Q: Which surface does this minibinder cover on its target, a bacterial SnoaL-like domain-containing protein?

The target: MNSQDAQRLQQLEDQQDARVCISNYMRLCDQLETPATVRAIGALFTTNACWEGVGEPYATRLGRHVGRSAIESMMAGYVKTPAHFAMNAHFLCSEALIQQPDGLLFGRWLMLQTSSFTAGGSHLNAAELNVEFRREAGVMRMHHFTTRNLFSRPVDHWHAADVLPVPDNK

The starting binder: DDLDDIEFNDSEEDLFDKLVAVIKEYMKDPDADEDDAIDAMEAVLYDEDLSEEEKDDVLDLALEVLAVFARLRR

Computed backbone of the complex, before any changes:
């Protein structure tokens, strides 16, 4: 393998590692039930990473959290008994990855979040995500995560239990 | 309380990052099981210049984090 091929392979691996990183982040956020999950989320961020809401209402409502410990503290607010969410699901869509020459890697997604709360009710939320990734200690991590609100609204009835029609197992 | 359990000094945090790298490699290998990852973590600990108590504290957290990531593989 020549040096150009090795560089191209590394760029493809970096892009794949970034996709896995943000996908794991979303899956862990959907299962944010324990302190160990909070530390697992923190491991997806660089030591000095920033997590923030941008634009309104998110700059005010979500704020700006600098450093892995601050991000973990913010996530720990969701670890409650009884659980805050009865159901929580994040959907990443419309991926755009932008590889920079010096190893910087940026990604953009549209994100849809469907949720139901233990206290009752359901919510539909959409945001635009922009993420700078960096490899730190050999691990691809998020260095700057921003979320910008597209819309956020309560919805009716998906929290009600209905049976998905599937073929009968008679 | 749980945030106090995850606050490490710089040396402990550096070791934890090395164990996270082991977890990352486990996640990429569909043939690896958790015991393989644990064995690799213990090998990393053997070469570290930290106290036994510090190594145990970091390993305990890393094992909990490994279990969280292992759940994602299923």
């Amino acid at each position: 393998m020549n040096s150009q091929d090795a560089q191209r392979l590394q760029q493809l691996e970096d892009q794949q590692d970034a996709r896995v990183c943000i996908s794991n982040y979303m899956r862990l956020c959907d299962q944010l039930e324990t302190p160990a999950t909070v530390r697992a989320i923190g491991a997806l961020f660089t030591t000095n990473a920033c997590w923030e809401g941008v634009g309104e209402p998110y700059a005010t409502r979500l704020g700006r959290h600098v450093g892995r410990s601050a991000i973990e503290s913010m996530m720990a607010g969701y670890v409650k008994t009884p659980a805050h969410f009865a159901m929580n699901a994040h959907f990443l869509c419309s991926e755009a990855l932008i590889q920079q020459p010096d190893g910087l890697l940026f990604g953009r997604w549209l994100m849809l979040q469907t949720s139901s709360f233990t206290a009752g009710g359901s919510h539909l939320n959409a945001a635009e995500l922009n993420v700078e990734f960096r490899r730190e200690a050999g691990v691809m991590r998020m260095h700057h995560f921003t979320t910008r609100n597209l819309f956020s609204r309560p919805v009716d009835h998906w929290h009600a239990a209905d049976v998905l029609p599937v073929p009968d197992n008679k | 309380d749980d945030l106090d359990d995850i606050e490490f000094n710089d040396s402990e945090e550096d070791l934890f990052d090395k164990l996270v790298a082991v977890i990352k490699e486990y996640m990429k290998d569909p043939d690896a099981d958790e015991d393989d990852a644990i064995d690799a973590m213990e090998a990393v600990l053997y070469d570290e210049d930290l106290s036994e108590e510090e190594k145990d504290d970091v390993l305990d957290l890393a094992l909990e984090v490994l279990a969280v990531f292992a759940r994602l593989r299923r």

A: A mostly helical patch bordered by strands. Binder helix 3 lies against the target's nonpolar L28, A40 and L44, while helix 1 pairs acidic side chains with target R39, R68 and R141. All structures and binding outcomes here are computed, not measured.

Q: In the first round, is binding tighter or looser after F to L at position 16?

A: Looser, by prediction, so the starting design remains the baseline. Either side chain, on helix 1, only grazes target R39. Elsewhere, binder L3 and L61 gain contacts, while V68 loses its packing against target A40, which may contribute to the drop.

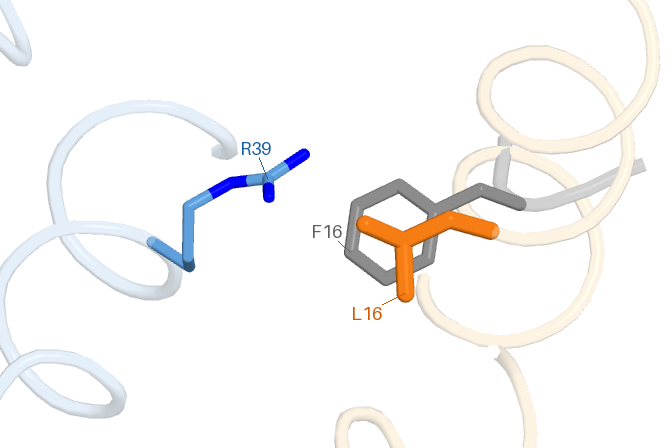
F to L at position 16 near target R39, with the old side chain gray, the new one orange and target residues blue. Dashes in these pictures mark polar contacts in a single prediction; the text goes by what most predictions agree on, which may be fewer bonds.

Q: Is I to H at position 6 likely to make the binder stickier?

A: Yes, it is predicted to be stickier, and H6 joins the baseline. In its loop, isoleucine rests against target R39, whereas histidine has no lasting partner on the target. That lost contact doesn't explain the gain.

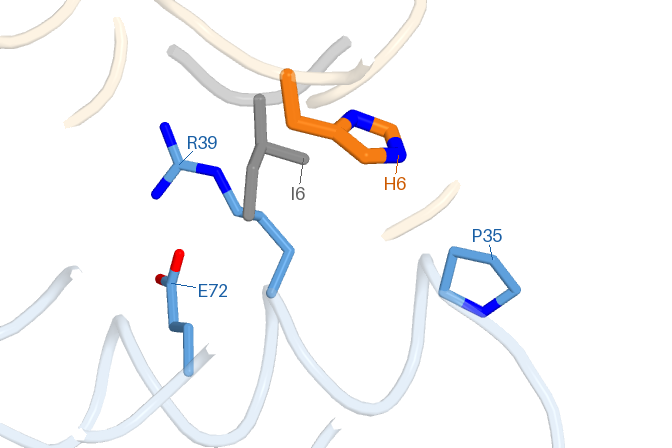
I to H at position 6, with target P35, R39 and E72.

Q: With F to E at position 16 and K to T at position 28, would binding suffer?

A: Yes, predicted binding suffers badly, and both edits are dropped. In the current baseline, F16 leans on target R39, and K28, also on helix 1, forms a salt bridge with target D17. The variant has no reliable placement, so losing the ring, the bridge or both could be responsible.

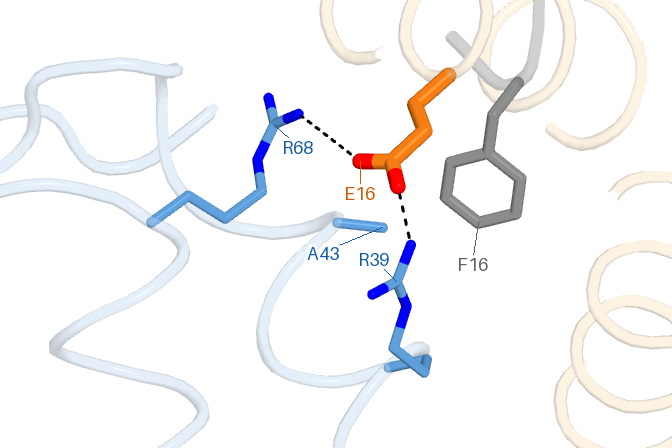
F to E at position 16, with target R39, A43 and R68.

Q: Tighter or looser after V replaces F at position 16 alone?

A: Much looser in the prediction, so F16 stays. Valine only brushes target R39, suggesting that it is too short to replace a broad ring against the arginine.

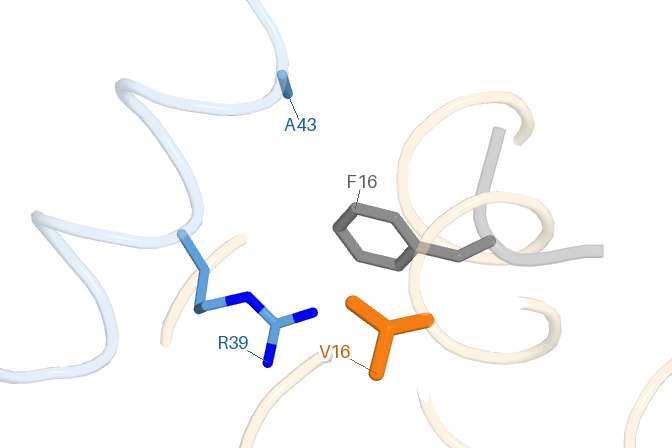
F to V at position 16, with target R39 and A43.

Q: Do F to H at position 16 and L to M at position 72 make it stickier?

A: No, it is expected to be far less sticky, and neither is kept. Baseline L72, on helix 3, nestles against target N24, R27 and L28, with a backbone hydrogen bond to R27. With both it and F16 changed, the binding arrangement is uncertain, and neither edit can be singled out.

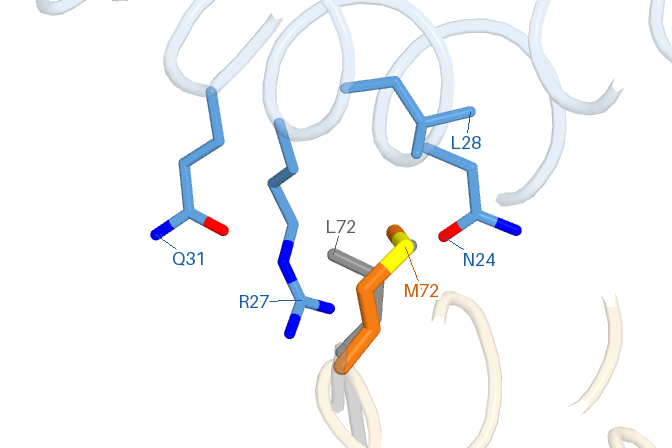
L to M at position 72, with target N24, R27, L28 and Q31.

Q: Would binding suffer from E to Y at position 13 and F to L at position 69?

A: Yes, severely, as modelled, so the baseline stands. E13 on helix 1 makes salt bridges with target R39 and R68, and F69 on helix 3 covers target L28, A40 and L44. Losing the charge or shrinking the nonpolar side chain could each hurt, but there is no trustworthy complex to inspect.

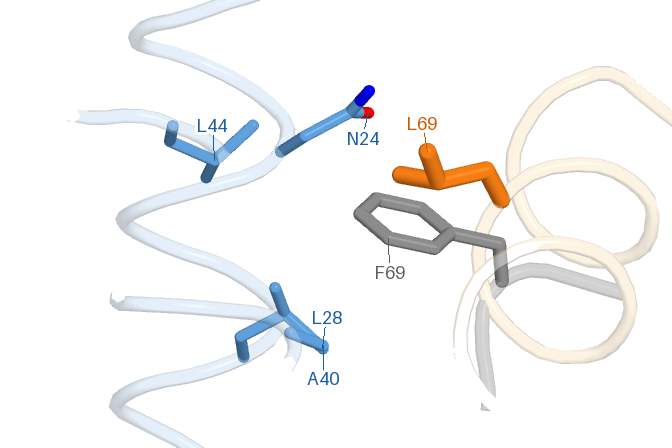
F to L at position 69, with target N24, L28, A40 and L44.

Q: Tighter or looser after D to M at position 17 and K to R at position 28?

A: Neither, really, in the prediction, and the pair is left out. Binder D17 on helix 1 bridges to target R68 and R141 but sits near the like-charged E136; methionine simply rests against R68. Lost attraction and relieved repulsion may offset each other. Binder R28 keeps the bridge to target D17 but approaches the positive R135, and binder V68 loses its contact with target A40.

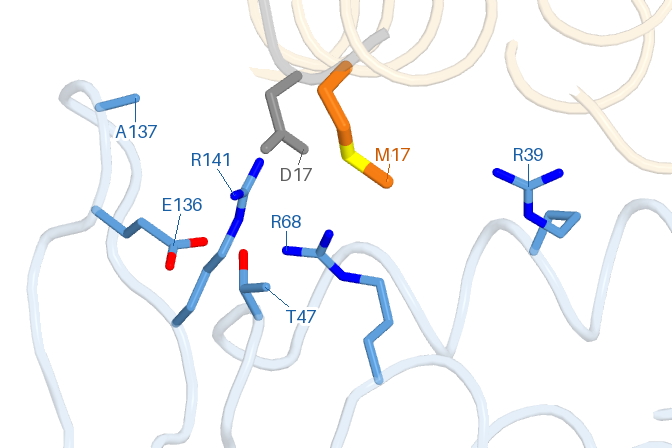
D to M at position 17, with target R68, E136 and R141.

Q: Is R to K at position 71 likely to make it stickier?

A: No, computed binding is about the same, and R71 remains. Both side chains carry a positive charge and only skim target R27 from helix 3.

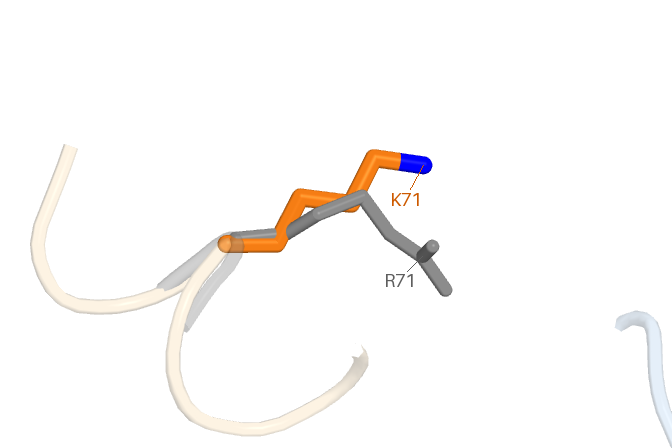
R to K at position 71, with no target residue near enough to draw.

Q: If a round brings A to E at position 21 and R to T at position 73, does binding suffer?

A: Yes, predicted binding weakens, so both are discarded. A21 on helix 1 lightly touches target A137 and V139, and glutamate adds only a glancing contact with G138. Position 73 on helix 3 has no stable target contact either way. These contacts leave the loss unexplained.

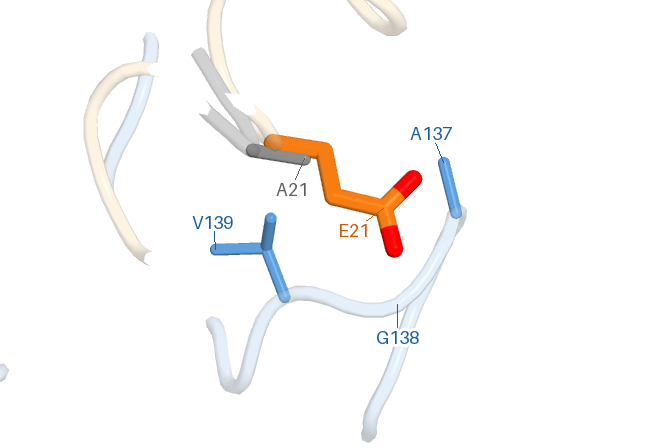
A to E at position 21, with target A137, G138 and V139.

Q: Tighter or looser after L to V at position 61?

A: Much tighter, as predicted, and V61 enters the baseline. Both residues sit against target R39 from helix 3, but binder F16 now also reaches target A43. The smaller valine may let the helices settle more snugly onto the target.

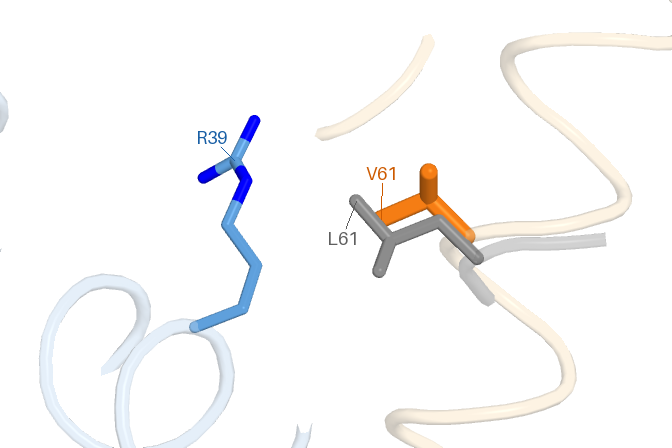
L to V at position 61, with target R39.

Q: Does D to A at position 39 make the binder stickier?

A: No, expected binding is essentially unchanged, so the edit isn't carried forward. Neither residue at this helix 2 position steadily engages the target.

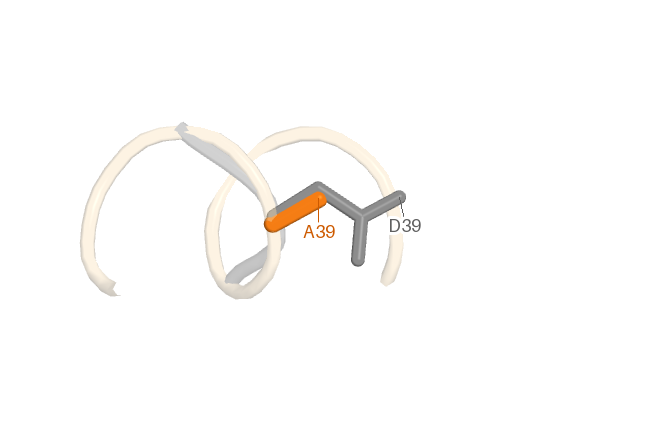
D to A at position 39, with no target residue close enough to show.

Q: Would E to H at position 7 and F to V at position 69 hurt binding?

A: Yes, the predicted loss is large, and neither is adopted. Baseline E7, in a loop, hydrogen-bonds to target S69, which histidine doesn't. Valine gives up the ring's packing against target L28 and L44 and scarcely reaches A40. Binder F16 also loses target A43, and binder V68 loses target A40. Uncovering the nonpolar patch is a plausible cause, though the edits aren't separated.

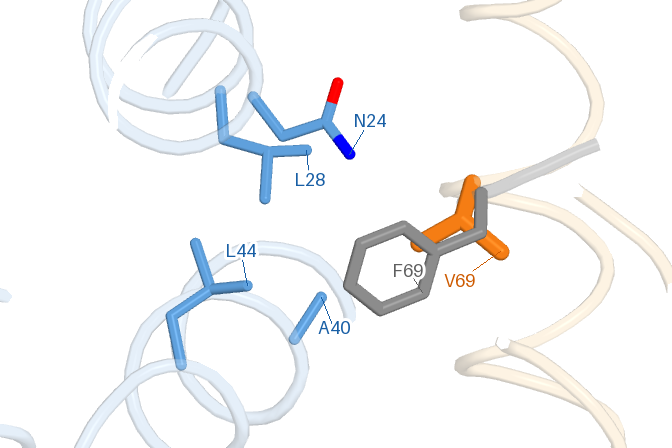
F to V at position 69, with target N24, L28, A40 and L44.

Q: Tighter or looser after L to F at position 3 and K to M at position 24?

A: Tighter, as modelled, and both join the baseline. Loop position 3 holds no steady target contact before or after. On helix 1, methionine keeps lysine's packing against target V139, loses its hydrogen bond to the G138 backbone, and removes a positive charge near target R135. Less repulsion may help, but neither edit can take sole credit.

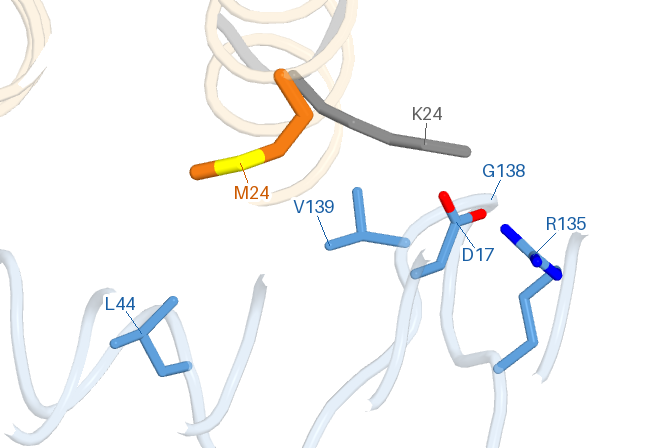
K to M at position 24, with target R135, G138 and V139.

Q: Is D to S at position 1 likely to make it stickier?

A: No, the prediction hardly moves, and D1 stays. Neither residue at the chain's tip holds on to the target. Binder K28 ends up near the like-charged target R135, at no evident cost.

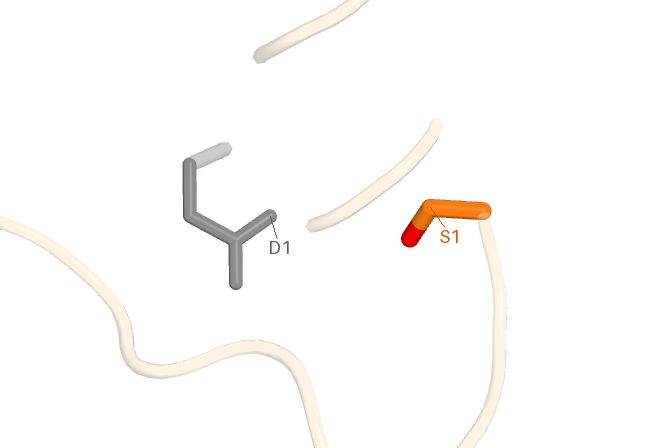
D to S at position 1, with the old binder overlaid on the new pose and no target residue near enough to draw.

Q: Would binding suffer after A to Y at position 21?

A: No, it is predicted to hold steady, and the baseline keeps alanine. Tyrosine lies against target G138 and V139, whereas alanine only grazes A137 and V139, so extra contact need not bring a gain.

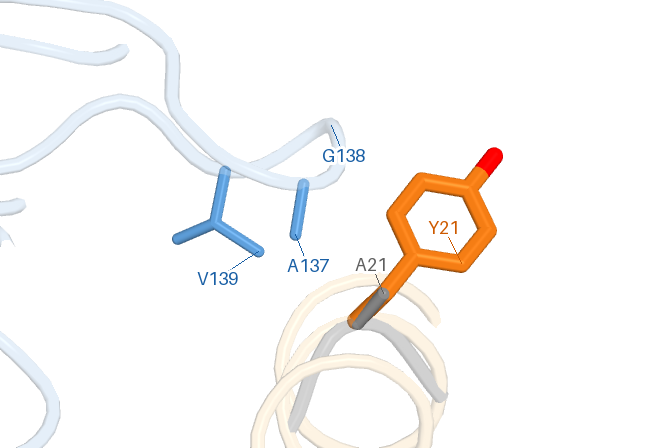
A to Y at position 21, with target A137, G138 and V139.

Q: Tighter or looser after F to Q at position 8?

A: Neither, by prediction, so F8 remains. This loop ring just brushes target R39, and glutamine makes no lasting contact, so there seems little to lose.

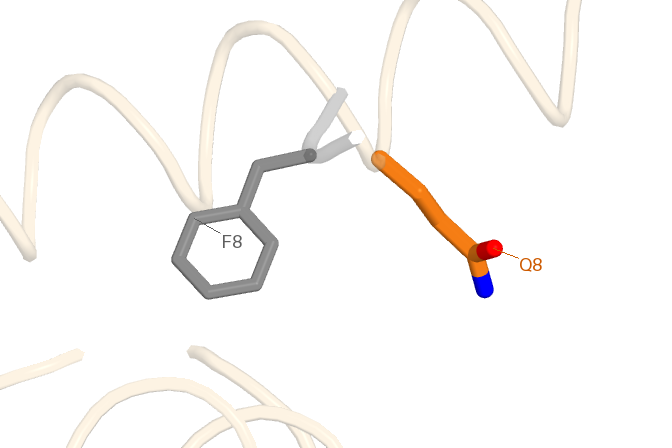
F to Q at position 8, with the old binder overlaid on the new pose and no target residue close enough to show.

Q: Which design is best overall?

A: The one combining L to F at position 3, I to H at position 6, K to M at position 24 and L to V at position 61. Its interface is confidently modelled, and it is predicted to bind far better than the start.

Its sequence: DDFDDHEFNDSEEDLFDKLVAVIMEYMKDPDADEDDAIDAMEAVLYDEDLSEEEKDDVLDVALEVLAVFARLRR

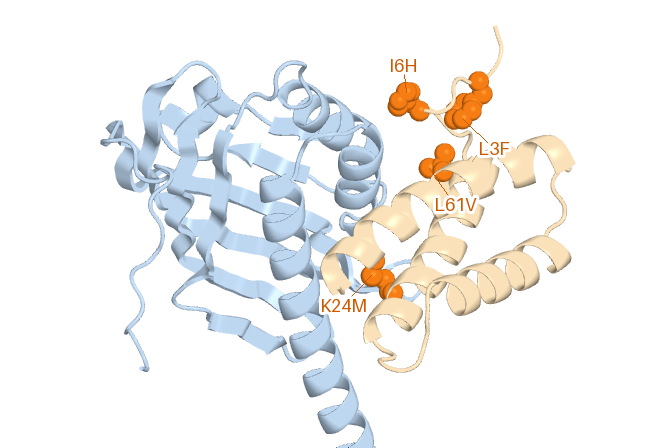
The final complex, with the target pale blue, the binder pale orange and side chains that differ from the start as orange spheres.

Q: What does this target want from a binder?

A: The predictions favor a nonpolar face edged with complementary charges. On binder helix 3, that means aromatic F69 over target L28, A40 and L44, L72 against target N24, R27 and L28, and compact valines at 61, 65 and 68 along the target helix bearing R39 and A40. On helix 1, they favor F16 against target R39 and A43, with nonpolar V20 and M24 meeting target A43 and V139. Acidic binder E13 and D17 pair with the target's arginines, and basic K28 with target D17, although methionine at 17 with arginine at 28 is tolerated.

The clearest things to avoid are a smaller aliphatic residue at 16 and a return to leucine at 61. Shrinking F69 or replacing E13 or L72 also looks risky, though that evidence comes only from paired edits.